Side-chain swaps in a nanobody against a Myxococcales thioredoxin family protein

Target, a thioredoxin family protein from a Myxococcales bacterium (possibly a single domain): MRVTMVKKRLLSGEECPKCIEATAFLDGKGVLGRIDEVVWFDERTPGGGPGGALAEAHGMTRAPFFLVDRQGRVEAFDSVMRVYKLL

Starting binder, a 124-residue nanobody: EVQLVESGGGLVRAGGSLRLSCAASLRPDLRASAVMGWFRQDPGKEREFVAAIRWWNGRTSYPDSVKGRFTISKDNARNAVYLQMNNLKPEDTAVYYCAVKNGFSLRPDGYDYWGQGTQVTVSS

The predicted pose of the binder on its target:
């Protein structure tokens, strides 16, 4: 199982507050190390960059969201609580 | 752009100590979600994991071969990572590489960016 977290970088250059909160939640639960990769939706880049490409590919409209890959089958979650049940 | 520059290698007698430094120039997005690591490699052998530190909370990981002897640490203000190596043995002789990956996992895989390495030689 490989887990990607897609976070948002605001126009200001700061990380989205909801993304900070989700990271802290997973850390407090002791499962932050289960996040294998972080990809950024960067508002300063047209189309959001690599995170924008992932958001479009998976129909995600909010950050943070999570992609869980199990043997080539990818599921997307826009809730840290829902992904936590798998971690 | 990501650049990693190691320093502090050299020749030391068995039982001695060395401190390696890694100056890291990291993009801001990588800095927020980086794990920094140290690896070592002898000529003709596979690269071996030595230590990792997660920038977010400073958690560390070590293989049994160096646990208790080596300590990884970081300095946020200087964007630097250090490897304190104590009680050195001849088998610790290798080129030591600083590396960084994007993510929070302390597992030894998935490092994307590597320094050029610094030689550590431990004599009997």
């Amino acid at each position: 199982m490989r887990v990607t977290m897609v976070k948002k970088r605001l126009l200001s250059g700061e990380e989205c507050p909801k993304c900070i909160e989700a990271t802290a939640f997973l850390d407090g639960k002791g499962v932050l190390g289960r996040i294998d990769e972080v990809v950024w939706f960067d508002e300063r880049t047209p189309g959001g960059g690599p995170g924008g490409a992932l958001a479009e590919a998976h129909g995600m409209t909010r950050a943070p969201f999570f992609l869980v890959d199990r043997q080539g089958r990818v599921e997307a979650f826009d809730s840290v609580m829902r992904v936590y049940k798998l971690l | 752009e990501v650049q990693l520059v190691e320093s502090g290698g050299g020749l030391v007698r068995a039982g001695g100590s060395l401190r390696l430094s890694c100056a890291a120039s990291l993009r801001p997005d990588l800095r927020a979600s980086a794990v920094m690591g140290w690896f070592r490699q002898d000529p003709g052998k596979e690269r071996e994991f030595v230590a990792a530190i997660r920038w977010w909370n400073g958690r560390t990981s070590y293989p049994d071969s160096v646990k208790g002897r080596f300590t990884i640490s970081k300095d946020n203000a200087r964007n630097a990572v250090y490897l304190q190596m104590n009680n050195l043995k001849p088998e610790d002789t290798a080129v030591y590489y600083c590396a960084v990956k994007n993510g929070f996992s302390l597992r030894p895989d998935g490092y994307d960016y590597w320094g050029q390495g610094t030689q550590v030689t431990v004599s009997s």

The site spanned target helix residues T23, A24, D27 and L32, loop residues I35 and D36, and strand residues V38 and W40, with K7, R9, E15 and R44 nearby. The binder approached it with all three complementarity-determining regions (CDRs). Numbering is sequential along each chain rather than by an antibody scheme, and residues belong to the binder unless marked as the target's. All structures and binding outcomes were computed, and none was tested experimentally.

Trial 1. Against the starting design, D29I/N57H/S105W lost heavily on predicted affinity. D29 (CDR1) had packed against target W40 and formed a backbone hydrogen bond with it, N57 (CDR2) had hydrogen-bonded to target D27, and S105 (CDR3) had paired backbones with target I35. The variant could not be placed reliably, and no individual swap could be blamed.

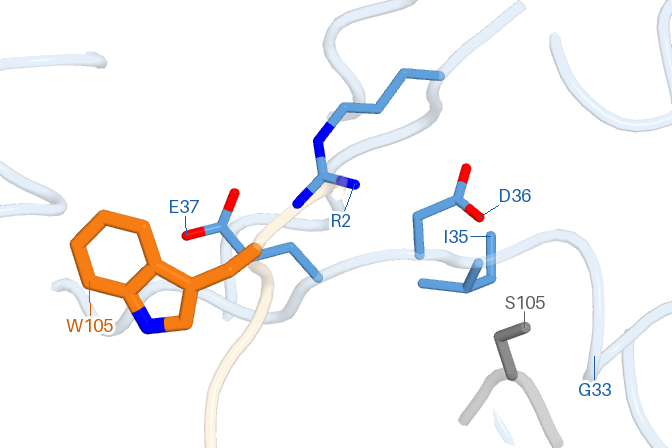
S105W overlaid on the earlier pose near target I35 and D36, with the old side chain gray, the new one orange and target residues blue. Here and below, any dashes link polar atoms that lie close in one sampled model; the text counts only contacts that most of the models share.

Trial 2. S33V/G103V/R107Y was predicted to be a much worse binder than the starting design. S33 (CDR1) had rested on target V38, G103 (CDR3) had grazed target residues 35–38, and R107 (CDR3) had formed a salt bridge with target D36. No dependable pose emerged. Lost charge pairing or crowding by the valines may have contributed.

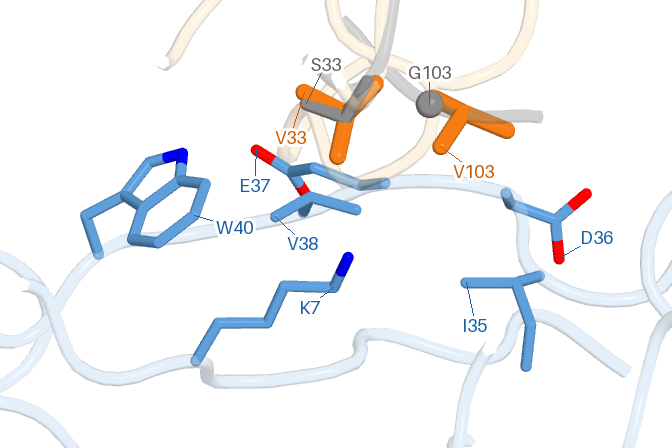
G103V and S33V overlaid on the earlier pose near target I35, V38 and W40.

Trial 3. The modeled complex suggested that D29N/R54S/F104L greatly loosened binding. Previously, D29 had engaged target W40, R54 (CDR2) had skirted target D27, L32 and G33, and F104 (CDR3) had packed against target T23, L32, I35 and V38. The variant's placement was uncertain, and the swaps' effects were inseparable.

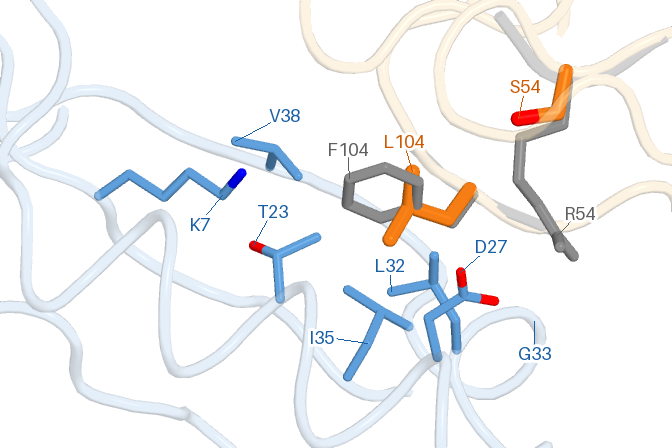
F104L and R54S overlaid on the earlier pose near target T23, L32 and I35.

Trial 4. R54P alone fell far below the starting design in predicted affinity. The arginine's glancing contacts did not explain the absence of a reliable pose. Proline restricts the backbone and lacks an amide hydrogen, so it may have distorted CDR2.

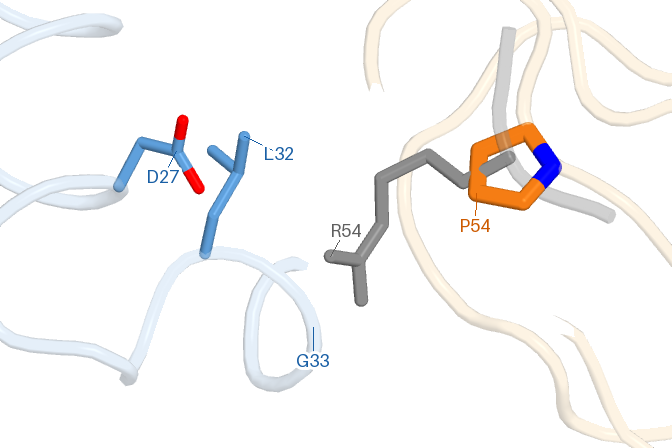
R54P near target D27, L32 and G33.

Trial 5. G103N was predicted to bind much worse, with no settled pose. Glycine had only brushed target I35 through V38, but its neighbors N102 and F104 both hydrogen-bonded to that stretch. A side chain here may have lacked room or disfavored the required backbone shape.

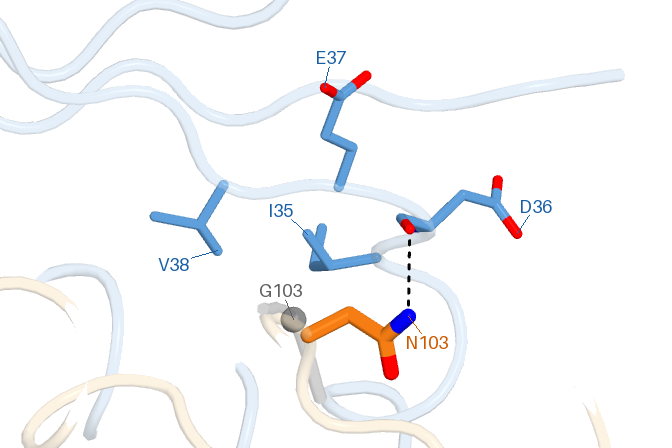
G103N near target I35, D36, E37 and V38.

Trial 6. Modeling suggested that S33D/N57T/F104I sharply weakened binding. The swaps put a charge where S33 had met hydrophobic target V38, shortened the hydrogen-bond partner of target D27, and replaced the ring of F104 with a branched chain. Any of these could have cost the variant a reliable pose.

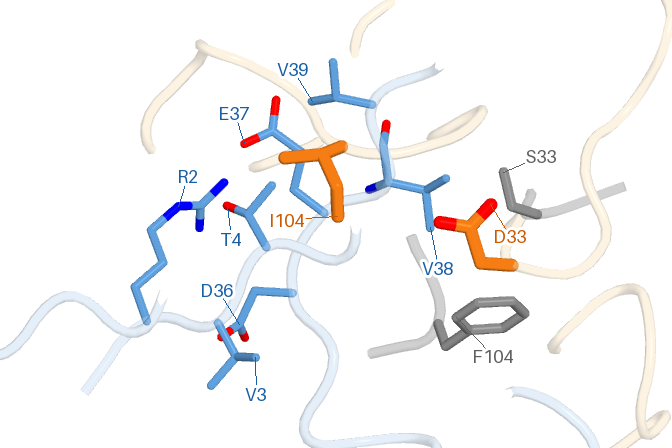
F104I and S33D overlaid on the earlier pose near target D36, E37 and V38.

Trial 7. Against the starting design, N102M lost heavily on predicted affinity. N102 (CDR3) had packed on target V38 and hydrogen-bonded to its backbone. Methionine is longer and lacks the polar amide, which may explain why no convincing complex formed.

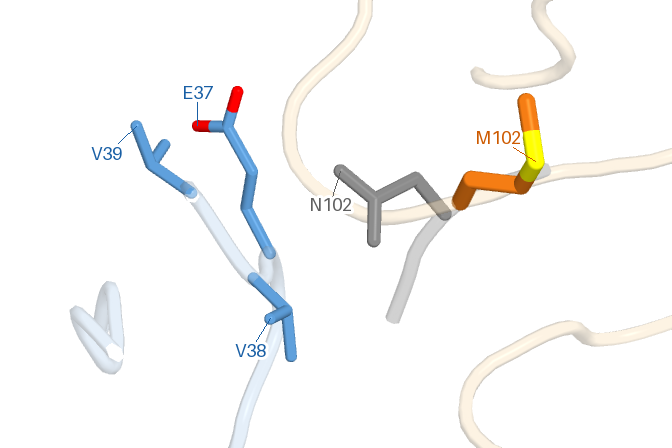
N102M overlaid on the earlier pose near target E37, V38 and V39.

Trial 8. N102Y was also predicted to be a much worse binder and could not be positioned reliably. Tyrosine can hydrogen-bond, but its hydroxyl lies beyond a rigid ring, probably a poor fit for the space asparagine had occupied beside target V38.

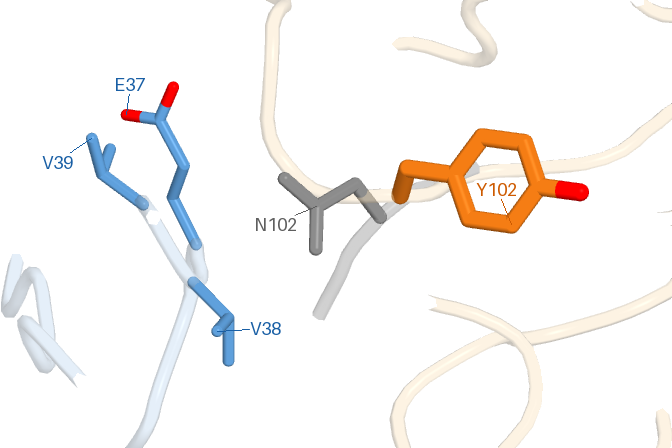
N102Y overlaid on the earlier pose near target E37, V38 and V39.

Trial 9. The modeled complex suggested that S105N greatly tightened binding. Asparagine kept the backbone pairing with target I35 and added a hydrogen bond to target D36. Its amide extends farther than a serine hydroxyl and is a good donor to a carboxylate, which plausibly explained the gain. This variant became the best design so far.

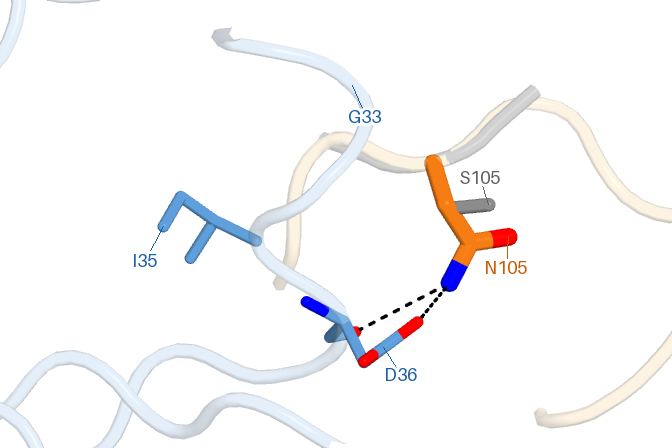
S105N near target G33, I35 and D36.

Trial 10. Against the S105N design, F104L lost heavily on predicted affinity. In that design the phenylalanine had contacted target K7 as well as T23, L32, I35 and V38. The smaller leucine gave no trustworthy pose, perhaps because this interface relied on the ring's reach.

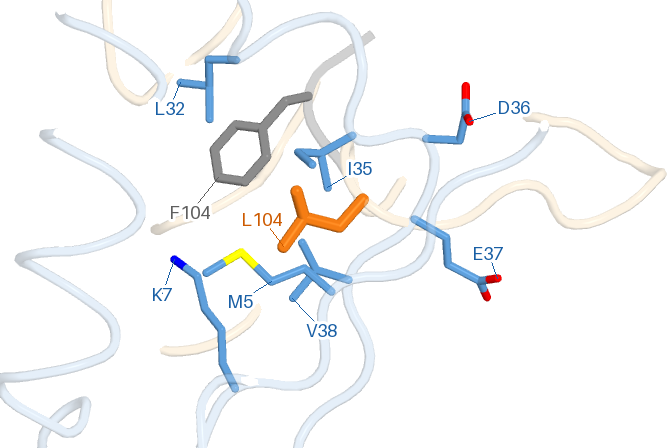
F104L overlaid on the earlier pose near target K7, L32, I35 and V38.

Trial 11. A32S/V35T/R59E was predicted to be a much better binder than the S105N design. A32 (CDR1) had hardly reached target E15, whereas serine hydrogen-bonded to it. Positions 35 (CDR1) and 59 (CDR2) made no consistent target contact before or after. Elsewhere, L30 replaced D29 against target W40, D29 lost its hydrogen bond there, and N102 lost its original bond to target V38, pairing with it through the backbone instead. R27 came near the like-charged target R9 and R44. The new serine bond may have helped, but no swap was isolated, and all three were carried forward in the best design so far.

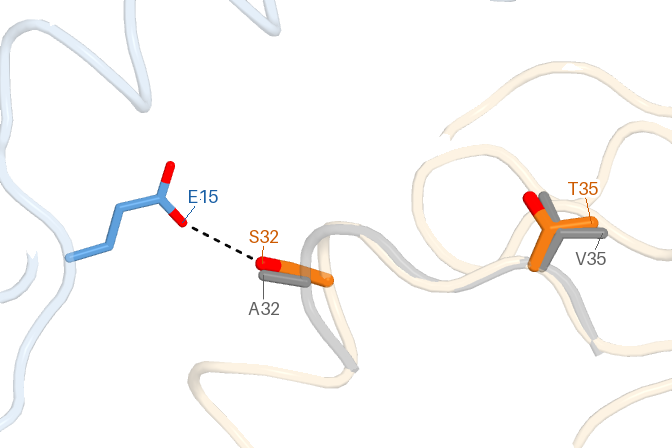
A32S and V35T, with target E15.

Trial 12. Modeling suggested that N102F greatly loosened binding relative to the trial 11 design, leaving no reliable pose. Phenylalanine could in principle have kept the backbone pairing with target V38. As with methionine and tyrosine, a larger, less polar side chain appeared unsuited to this position.

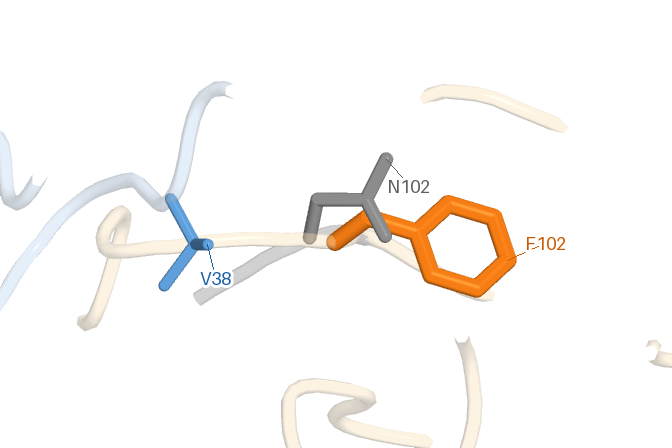
N102F overlaid on the earlier pose beside target V38.

Trial 13. F104L, now made in the trial 11 design, roughly tied with it on predicted affinity. Leucine lost target T23 but kept the packing on target L32, I35 and V38 and the backbone pairing with target I35. S32 gained hydrogen bonds to target K7, S33 traded its bond to target K7 for packing on target W40, and N105 stopped packing on target D36. The contrast with trial 10 suggested that the intervening swaps had made the interface less dependent on the ring. F104 was retained.

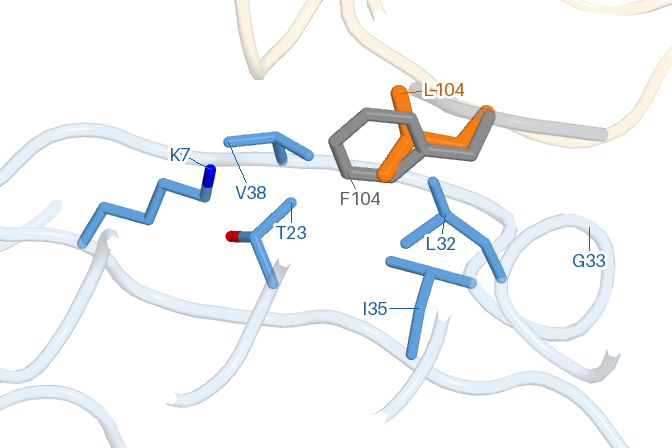
F104L near target T23, L32, I35 and V38.

Trial 14. R27Y/D29E/N57F was predicted to bind much worse than the best design so far. It removed the positive charge of R27 (CDR1) near target R9 and R44, but also lengthened D29, by then salt-bridged to target R9, and removed the amide that bonded to target D27. With no dependable pose, any benefit from relieving repulsion remained unknown.

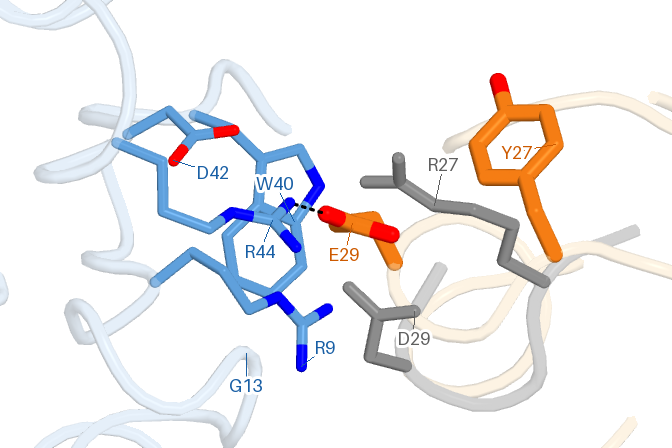
D29E and R27Y near target R9, W40 and R44.

Trial 15. Modeling suggested that L30F/S32V/N105G sharply weakened binding. L30 (CDR1) had packed on target R9 and W40, while S32 and N105 had hydrogen-bonded to target E15 and D36, respectively. Valine and glycine cannot make those side-chain bonds, a possible reason for the uncertain pose, though the bulkier phenylalanine may also have mattered.

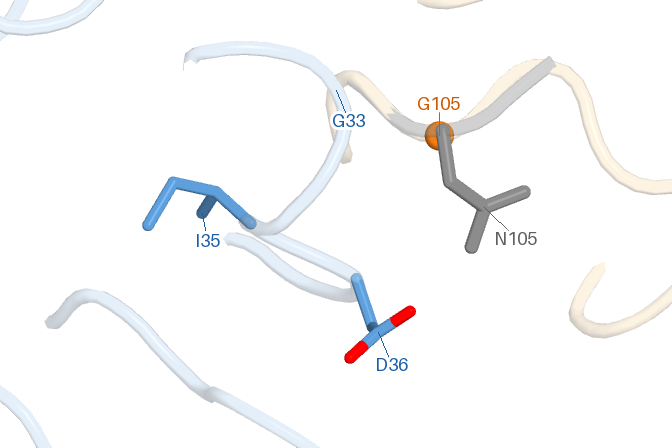
N105G near target G33, I35 and D36.

Trial 16. Against the best design so far, R54K lost on predicted affinity, by a clear but more moderate margin. Arginine had packed on target L32, whereas lysine only grazed target L32 and G33. CDR1 contacts also shifted: S32 gained a backbone bond to target K7, S32 and S33 replaced L30 on target W40, and R27 left the nearby target arginines. Because the charge was conserved, arginine's reach and flat guanidinium group probably mattered.

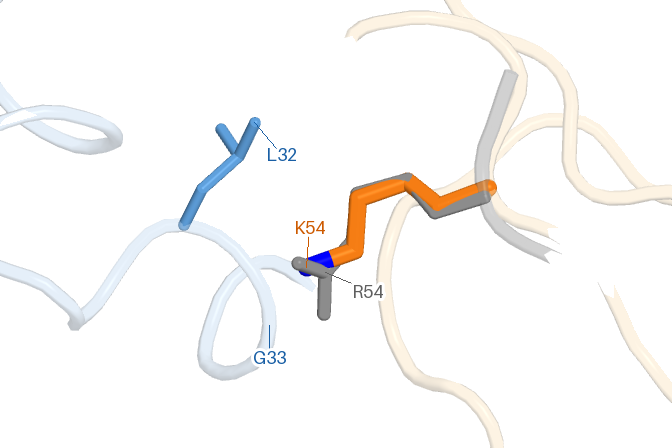
R54K near target L32 and G33.

Trial 17. N105F was predicted to be a much worse binder than the best design so far and lacked a reliable pose. Asparagine had paired backbones with target I35 and both packed on and hydrogen-bonded to target D36. A bulky ring with no donor was probably a poor neighbor for that carboxylate.

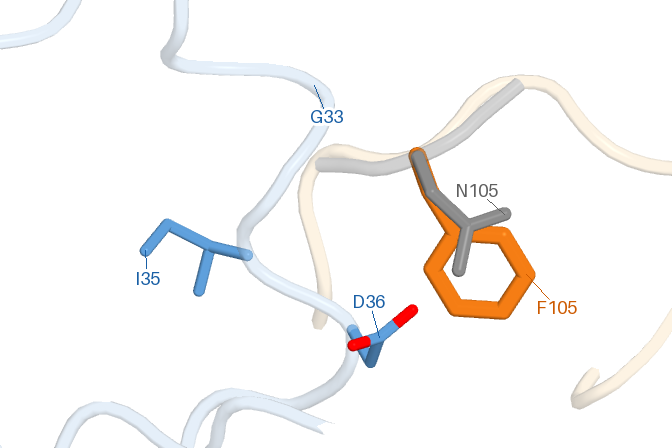
N105F near target G33, I35 and D36.

The best design overall came from trial 11 and carried A32S/V35T/R59E/S105N. Its interface was modeled with confidence, and it was predicted to bind far better than the starting design.

Final sequence: EVQLVESGGGLVRAGGSLRLSCAASLRPDLRSSATMGWFRQDPGKEREFVAAIRWWNGETSYPDSVKGRFTISKDNARNAVYLQMNNLKPEDTAVYYCAVKNGFNLRPDGYDYWGQGTQVTVSS

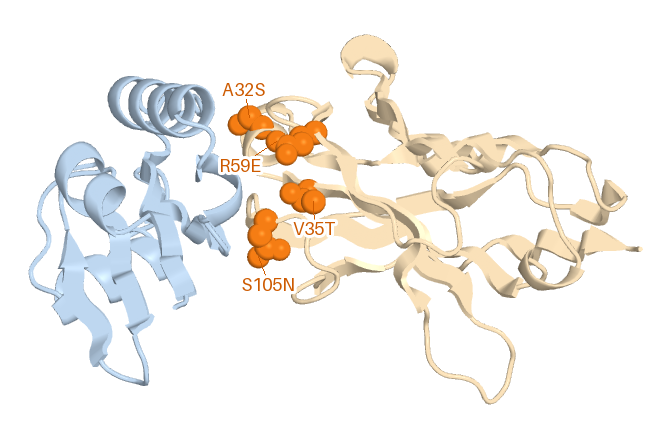
The final complex, with the target pale blue, the binder pale orange and side chains that differ from the start as orange spheres.

The predictions favored a CDR3 that paired backbones with target I35 and V38, with a compact polar asparagine at 102 and glycine at 103. Position 104 suited a large hydrophobic residue against target L32, I35 and V38. Phenylalanine was the safer choice, since leucine matched it only in the later background.

Around this core, the predictions favored hydrogen-bond donors facing the target's acidic residues, most clearly N105 at target D36, alongside the R107 salt bridge. S32 at target E15 and N57 at target D27 fitted the same pattern but were never tested alone. In CDR2, arginine was preferred at 54, and W56, never varied, covered the target helix at T23, A24, D27 and L32. In CDR1, D29 paired with target R9, L30 packed on target R9 and W40, and S33 met target K7 and V38. The predictions argued against large, less polar side chains at 102 and 105, asparagine in place of G103, and proline or lysine at 54.